A nanobody against a DUF2218 domain-containing protein

We start with a nanobody that sits against the helices and loops of a DUF2218 domain-containing protein from Pseudomonadota, making contact mostly through CDR3. Every structure and binding change here is a computational prediction, not an observation.

The target sequence: MLQSHTMIATPTASRYITRLCKHWGHRFHVDFDEQQGFIDFGDAQCRLAATATTLGITLISDNEASAELETVVEEHLLRFVPAGEHLAFAWQRTPAEAGGDAP

The starting nanobody: QVQLVESGGGSVQAGGSLRLSCAASGNVSRIRTMGWFRQGPGKEREGVASIAIRNGKTYYTDSVKGRFTISQDNAKNTIYLQMNSLKPEDTAMYFCAGSDVPIGRALKPRAFEYWGRGTQVTVSS

This is the structural model for those sequences.
Amino acid sequence: MLQSHTMIATPTASRYITRLCKHWGHRFHVDFDEQQGFIDFGDAQCRLAATATTLGITLISDNEASAELETVVEEHLLRFVPAGEHLAFAWQRTPAEAGGDAP
Amino acid sequence: QVQLVESGGGSVQAGGSLRLSCAASGNVSRIRTMGWFRQGPGKEREGVASIAIRNGKTYYTDSVKGRFTISQDNAKNTIYLQMNSLKPEDTAMYFCAGSDVPIGRALKPRAFEYWGRGTQVTVSS
């Protein structure tokens, strides 16, 4: 298992959490509010955390799936970005223990 | 919209081989994982094999490892299941499935959004 993490500068992190979790909520187990989100894809998980100025995203997946899951999450978020705005992704990967965390 | 159409099912004797095909059409650029599932009468649909379309990684349930091979032809938006050394317990309706998430190890039906109608495979003694 691998953990991928990025911290994105944005004043609208809560909106991105809500949009992403609603998008996947009909197929996957999700739990979210304005400050945190969790998406359970089964063999992979996505956690989101908002501050006033940042969106933190943590992915846990099999090593082989991590790069493409990063791309999938990026592509989905970029669909929500208004014209003239930019999200910068800088993923950092670390080893992770497989887990089915739930709040 | 995505449409999946399976073909290649049929009847064979134990020890025989079959090759299934699944052609995808419509908004195929959304598909990140494709896979094969199977279901016997009165049983739950179970995962057989999957392939991550963009990187070609494959996964198999333990009961088919070494006998079945999933592959792809991306120019035709088609995946295949080569089934060798078939056993009576492989008898089932086989379904093609697709997902917009690259989770190859997730051989669970709920992770897949698009489904074909299925093709019957029958293996006799």

Numbering runs sequentially along each chain, without an antibody scheme. In CDR3, V101 nestles against the target's W24, F28 and F41, P102 lies along a target helix, and D100 and E113 form salt bridges with target R27. From CDR1, R32 reaches the target's E68 and E75, while R54 and K57 of CDR2 rest on its E68 and E64, respectively. We compare each mutant with the best design so far, the parent sequence.

1. We begin with R105E, at a CDR3 arginine that forms a salt bridge with target D62. Predicted binding is about the same, so the parent sequence stays. The glutamate only grazes target G42 and D43, which suggests that the original bridge contributes little.

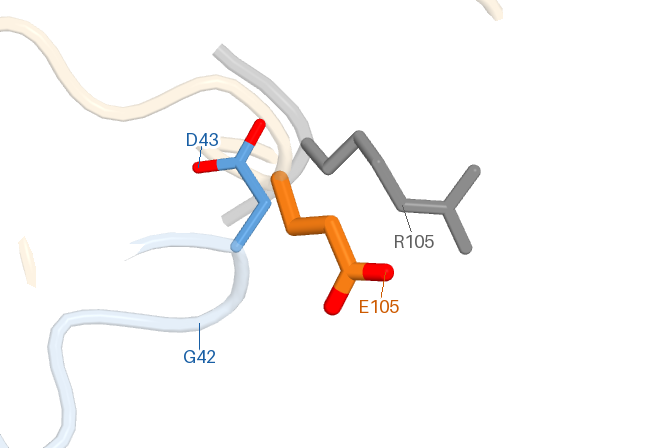
R105E near target G42 and D43, with the old binder overlaid on the new pose, the old side chain gray, the new one orange and target residues blue. Throughout, dashed lines are the polar contacts of just the one model drawn; a bond that most other predictions lack is treated as absent in the text.

2. Next comes N55S/G104K/A111F. N55 in CDR2 brushes target E64 and E68; in CDR3, G104 has no lasting contact and A111 just reaches target R27, F28 and F41. This mutant is expected to be a stronger binder and becomes the parent sequence. S55 has no steady partner, but K104 bridges to target D62 and E64 and bonds to D43 through its own backbone, while F111 rests on target F28. Binder D100 also picks up target H23 and H76. Both charge pairing and aromatic packing plausibly help, though we cannot divide the credit.

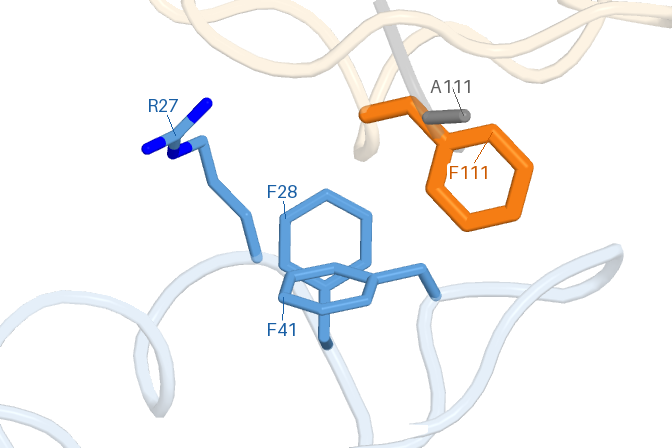
A111F beside target R27, F28 and F41.

3. Now consider R30S/R32E in CDR1. R30 sits near the like charge of target R79, while R32 lies on target V72 and pairs with E68 and E75. We expect a much weaker binder and keep neither mutation. No reliable pose emerges. A glutamate facing target glutamates would probably be repelled, although R30S changes alongside it.

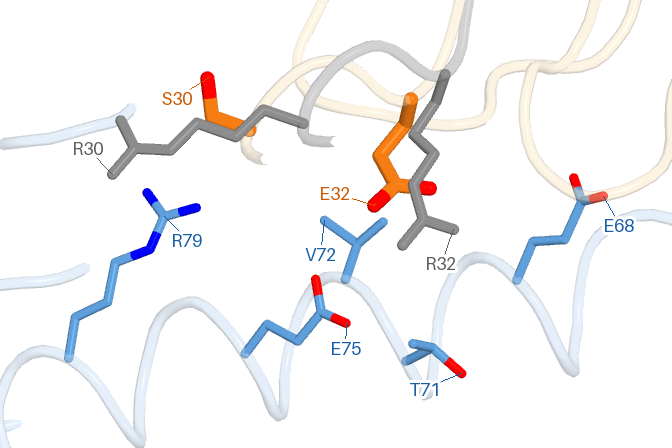
R30S/R32E with target E68, T71, V72, E75 and R79.

4. I103R replaces a CDR3 isoleucine that now leans on target F28. The result is expected to be a stronger binder, and we carry it forward. R103 forms a salt bridge with target D43, and binder S99 and R110 gain contacts with target R27. The nanobody gives up K57's bridge to E64 and K104's backbone bond to D43. A positive charge seems to suit this acidic loop well enough to outweigh those losses.

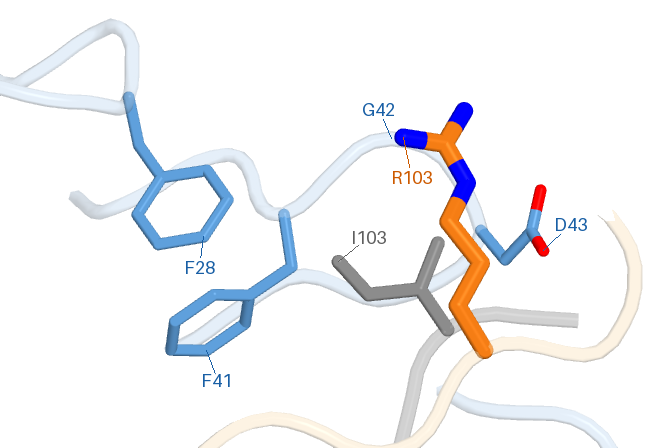
I103R among target F28, F41, G42 and D43.

5. R30D/R110E reverses two charges. R30 lies against target R79, and R110 in CDR3 rests on target R27 while hydrogen bonding to the backbone of H26. The prediction is a stronger binder, giving us a new parent sequence. D30 now forms a salt bridge with R79, whereas E110 hardly reaches R27. Turning repulsion into attraction at position 30 is a likely explanation, but neither mutation is tested alone.

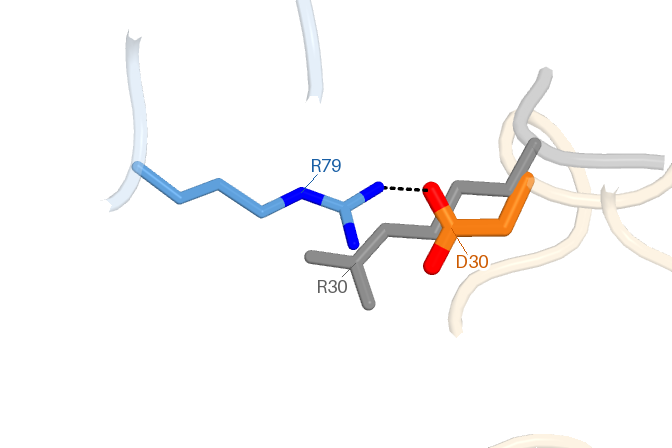
R30D next to target R79.

6. What about R32G/E110K/E113F? R32 holds the target's E68, V72 and E75, E110 skims target R27, and E113 forms a salt bridge with that same arginine. A far weaker binder is expected, so we set this mutant aside. It cannot be placed on the target with confidence. Removing charge pairs from both CDR1 and CDR3 may be responsible.

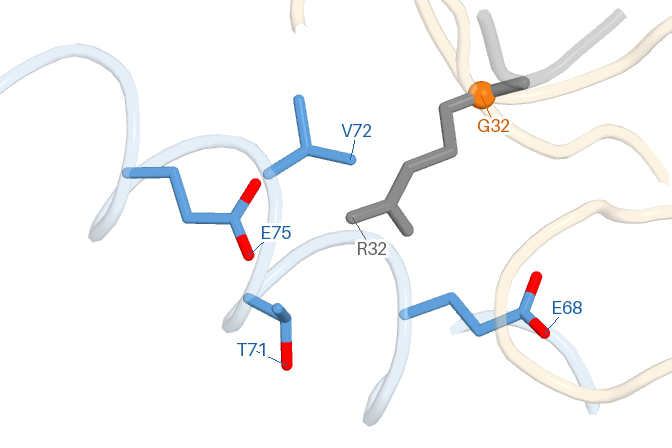
R32G opposite target E68, T71, V72 and E75.

7. R103T changes the arginine that pairs with target D43 and hydrogen bonds to the backbone of target F41. This is expected to be a much weaker binder, and arginine stays. Threonine still hydrogen bonds to D43, and binder D100 gains packing against target W24. Apparently a short, neutral side chain cannot replace arginine's charge and reach.

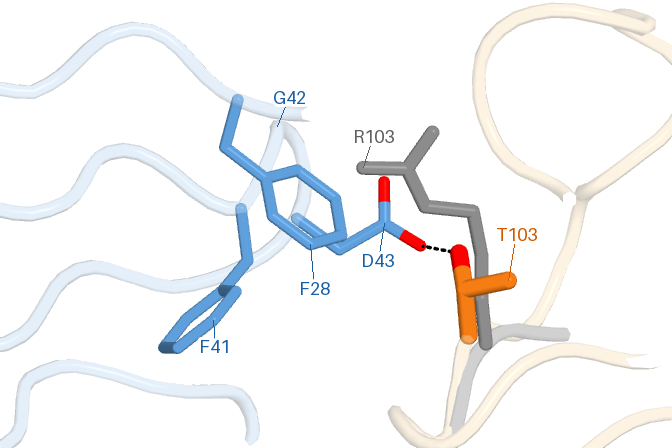
R103T with target F28, F41, G42 and D43.

8. We return to R105E, in a parent sequence where R105 has no steady target partner. This time the mutant is expected to be a weaker binder and is dropped. E105 also finds no partner; nearby, binder K104 loses its bridge to target E64, and P102 gains contact with target L69. Extra negative charge near an acidic patch could matter, but the direct contacts do not explain the result.

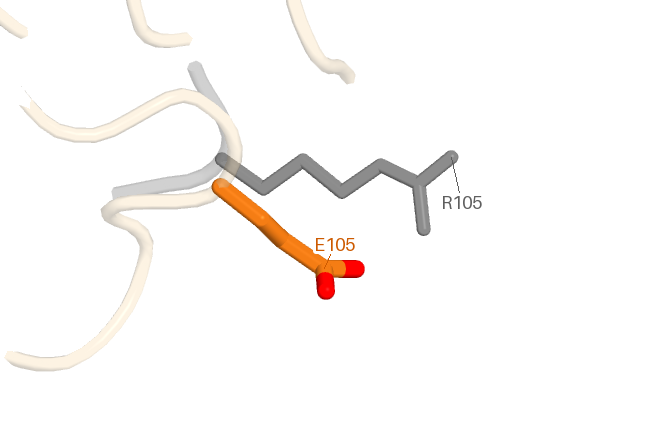
R105E, with no target residue close enough to draw.

9. S99L/R105E/F112Y lies entirely in CDR3. S99 hydrogen bonds to target R27, F112 only brushes it, and R105 has no stable contact. We expect neither a stronger nor a weaker binder, so the parent sequence stands. L99 settles on target F28 as binder V101 leaves it, Y112 still brushes R27, and E105 stays free. The bridge from K104 to target E64 disappears here too, so that loss alone seems insufficient to explain mutant 8.

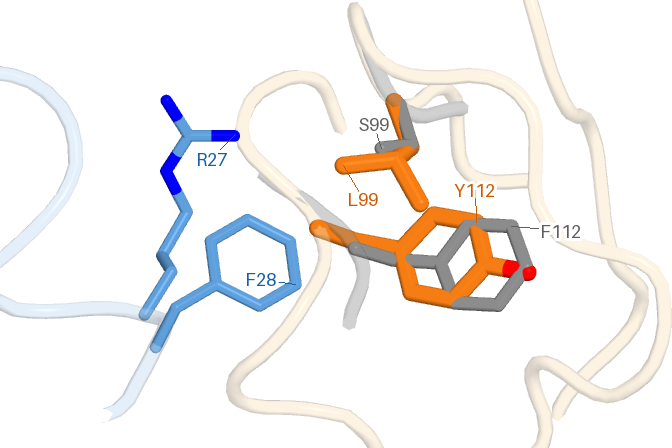
S99L/F112Y near target R27 and F28.

10. Now take S99L alone, removing the hydroxyl that bonds to target R27. Expected binding is essentially unchanged, and we keep serine. Leucine again lies against target F28, while binder F111 loses its backbone hydrogen bond to R27. The added nonpolar contact may roughly repay the lost polar ones.

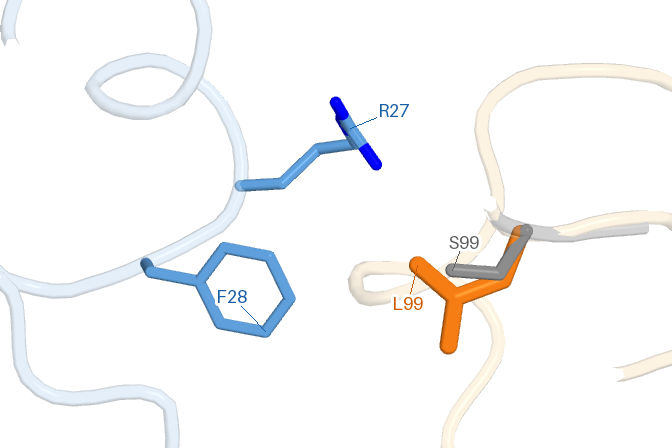
S99L beside target R27 and F28.

11. D30E lengthens the CDR1 acid that pairs with target R79. This mutant is predicted to bind about as well as the parent sequence, which we retain. Glutamate preserves the salt bridge and adds packing against R79, suggesting that the charge matters more here than the exact length.

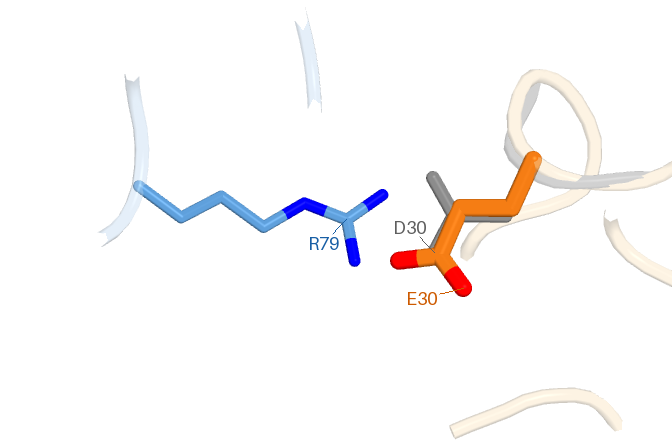
D30E next to target R79.

12. In D30S/D100E/R103I, D30 starts out paired with target R79, and R103 with target D43 and the F41 backbone. D100 hydrogen bonds to target H23, W24 and H76 and bridges to R27. The combination is expected to be a far weaker binder, and we leave it behind. S30 has no lasting contact, E100 keeps only the bonds to H23 and H76, and I103 returns to target F28. Binder S99 and F111 lose their bonds to R27, although K104 regains its backbone bond to D43. Lost salt bridges probably account for the drop, in shares we cannot separate.

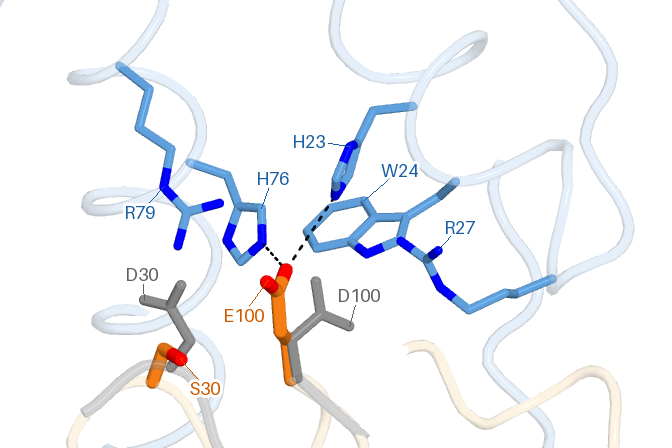
D30S/D100E with target H23, W24, R27, H76 and R79.

13. R32H puts histidine where arginine lies across target E68 and V72 and pairs with E68 and E75. We expect a much weaker binder, so R32 remains. With no trustworthy pose, we can only infer that histidine, shorter and mostly neutral, cannot span those glutamates. This single mutation does isolate position 32, which mutants 3 and 6 change in company.

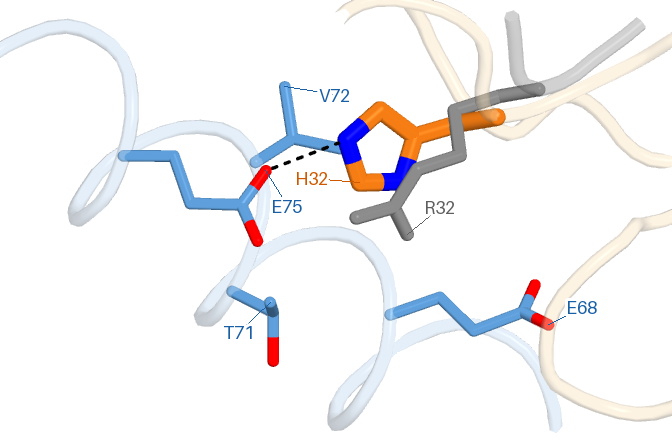
R32H facing target E68, T71, V72 and E75.

14. F111Y adds a hydroxyl to a residue whose ring rests on target F28 and whose backbone bonds to target R27. A far weaker binder is predicted, and phenylalanine stays. Tyrosine still meets F28, but the backbone bond is absent, and binder P102 gains contact with target L69. The hydroxyl may be awkward to accommodate, yet the contacts hardly explain so large an effect: mutant 10 loses the same bond without a net cost.

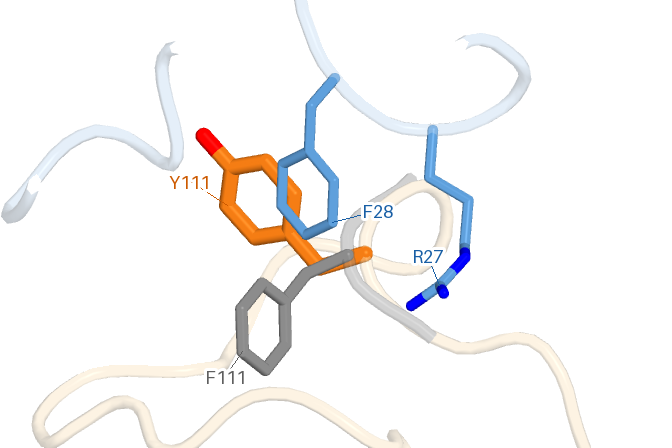
F111Y with target R27 and F28.

15. F112P alters the neighboring CDR3 residue, which only grazes target R27. This mutant is expected to be a much weaker binder and is not kept. Its placement on the target is uncertain. Since tyrosine is tolerated here in mutant 9, proline may distort the backbone or remove an aromatic ring that supports the loop.

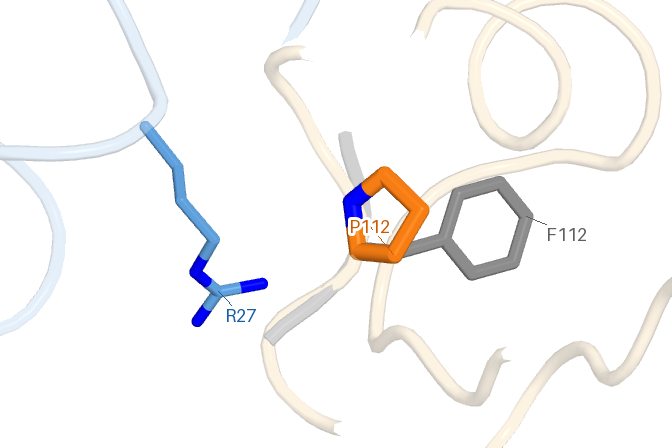
F112P near target R27, with the mutant overlaid on the earlier design's pose.

16. Consider P102L/R103Y/F111V. P102 lies against target E68, R103 engages target F41 and D43, and F111 contacts target R27 and F28. The expectation is a far weaker binder, so the parent sequence holds. There is no dependable pose to inspect. Losing proline's rigidity, arginine's charge and phenylalanine's ring could each contribute.

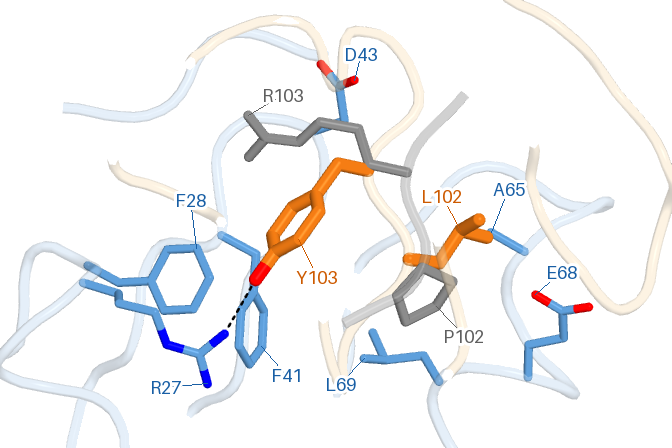
P102L/R103Y among target R27, F28, F41, D43, A65, E68 and L69.

The best design overall is mutant 5, which carries R30D/N55S/I103R/G104K/R110E/A111F. It is expected to be a much stronger binder than the starting nanobody, and its interface is modelled with confidence.

Its sequence: QVQLVESGGGSVQAGGSLRLSCAASGNVSDIRTMGWFRQGPGKEREGVASIAIRSGKTYYTDSVKGRFTISQDNAKNTIYLQMNSLKPEDTAMYFCAGSDVPRKRALKPEFFEYWGRGTQVTVSS

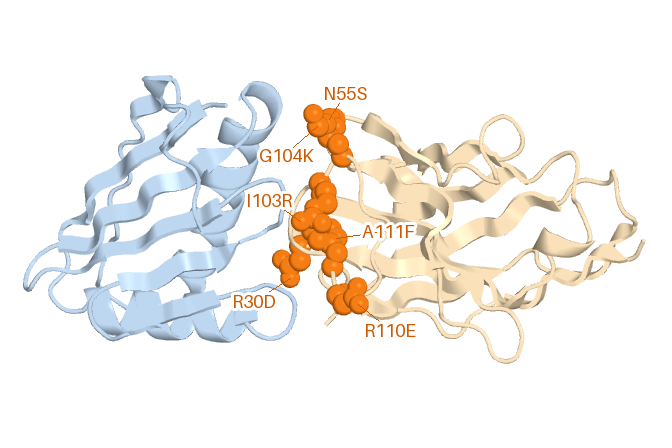
The final complex, with the target pale blue, the nanobody pale orange and the side chains that differ from the start as orange spheres.

So what does this target want from a binder? The predictions favor charges matched patch by patch. On the positive side, they favor arginine at binder position 32 for target E68 and E75, and arginine at 103 for target D43, both supported by single mutations. Lysine at 104 suits target D62 and E64, though it is never tested alone. On the negative side, they favor either acid at 30 opposite target R79. The best design also keeps D100 and E113 around target R27, with D100 bonding to H23, W24 and H76.

For the target's aromatic patch, the predictions favor nonpolar partners: V101 against W24, F28 and F41, and especially phenylalanine at 111 against F28. Position 99 accepts serine or leucine. They argue against shortening or neutralizing the arginines at 32 and 103, adding a hydroxyl at 111, or putting proline at 112, and glutamate at 105 offers no predicted gain.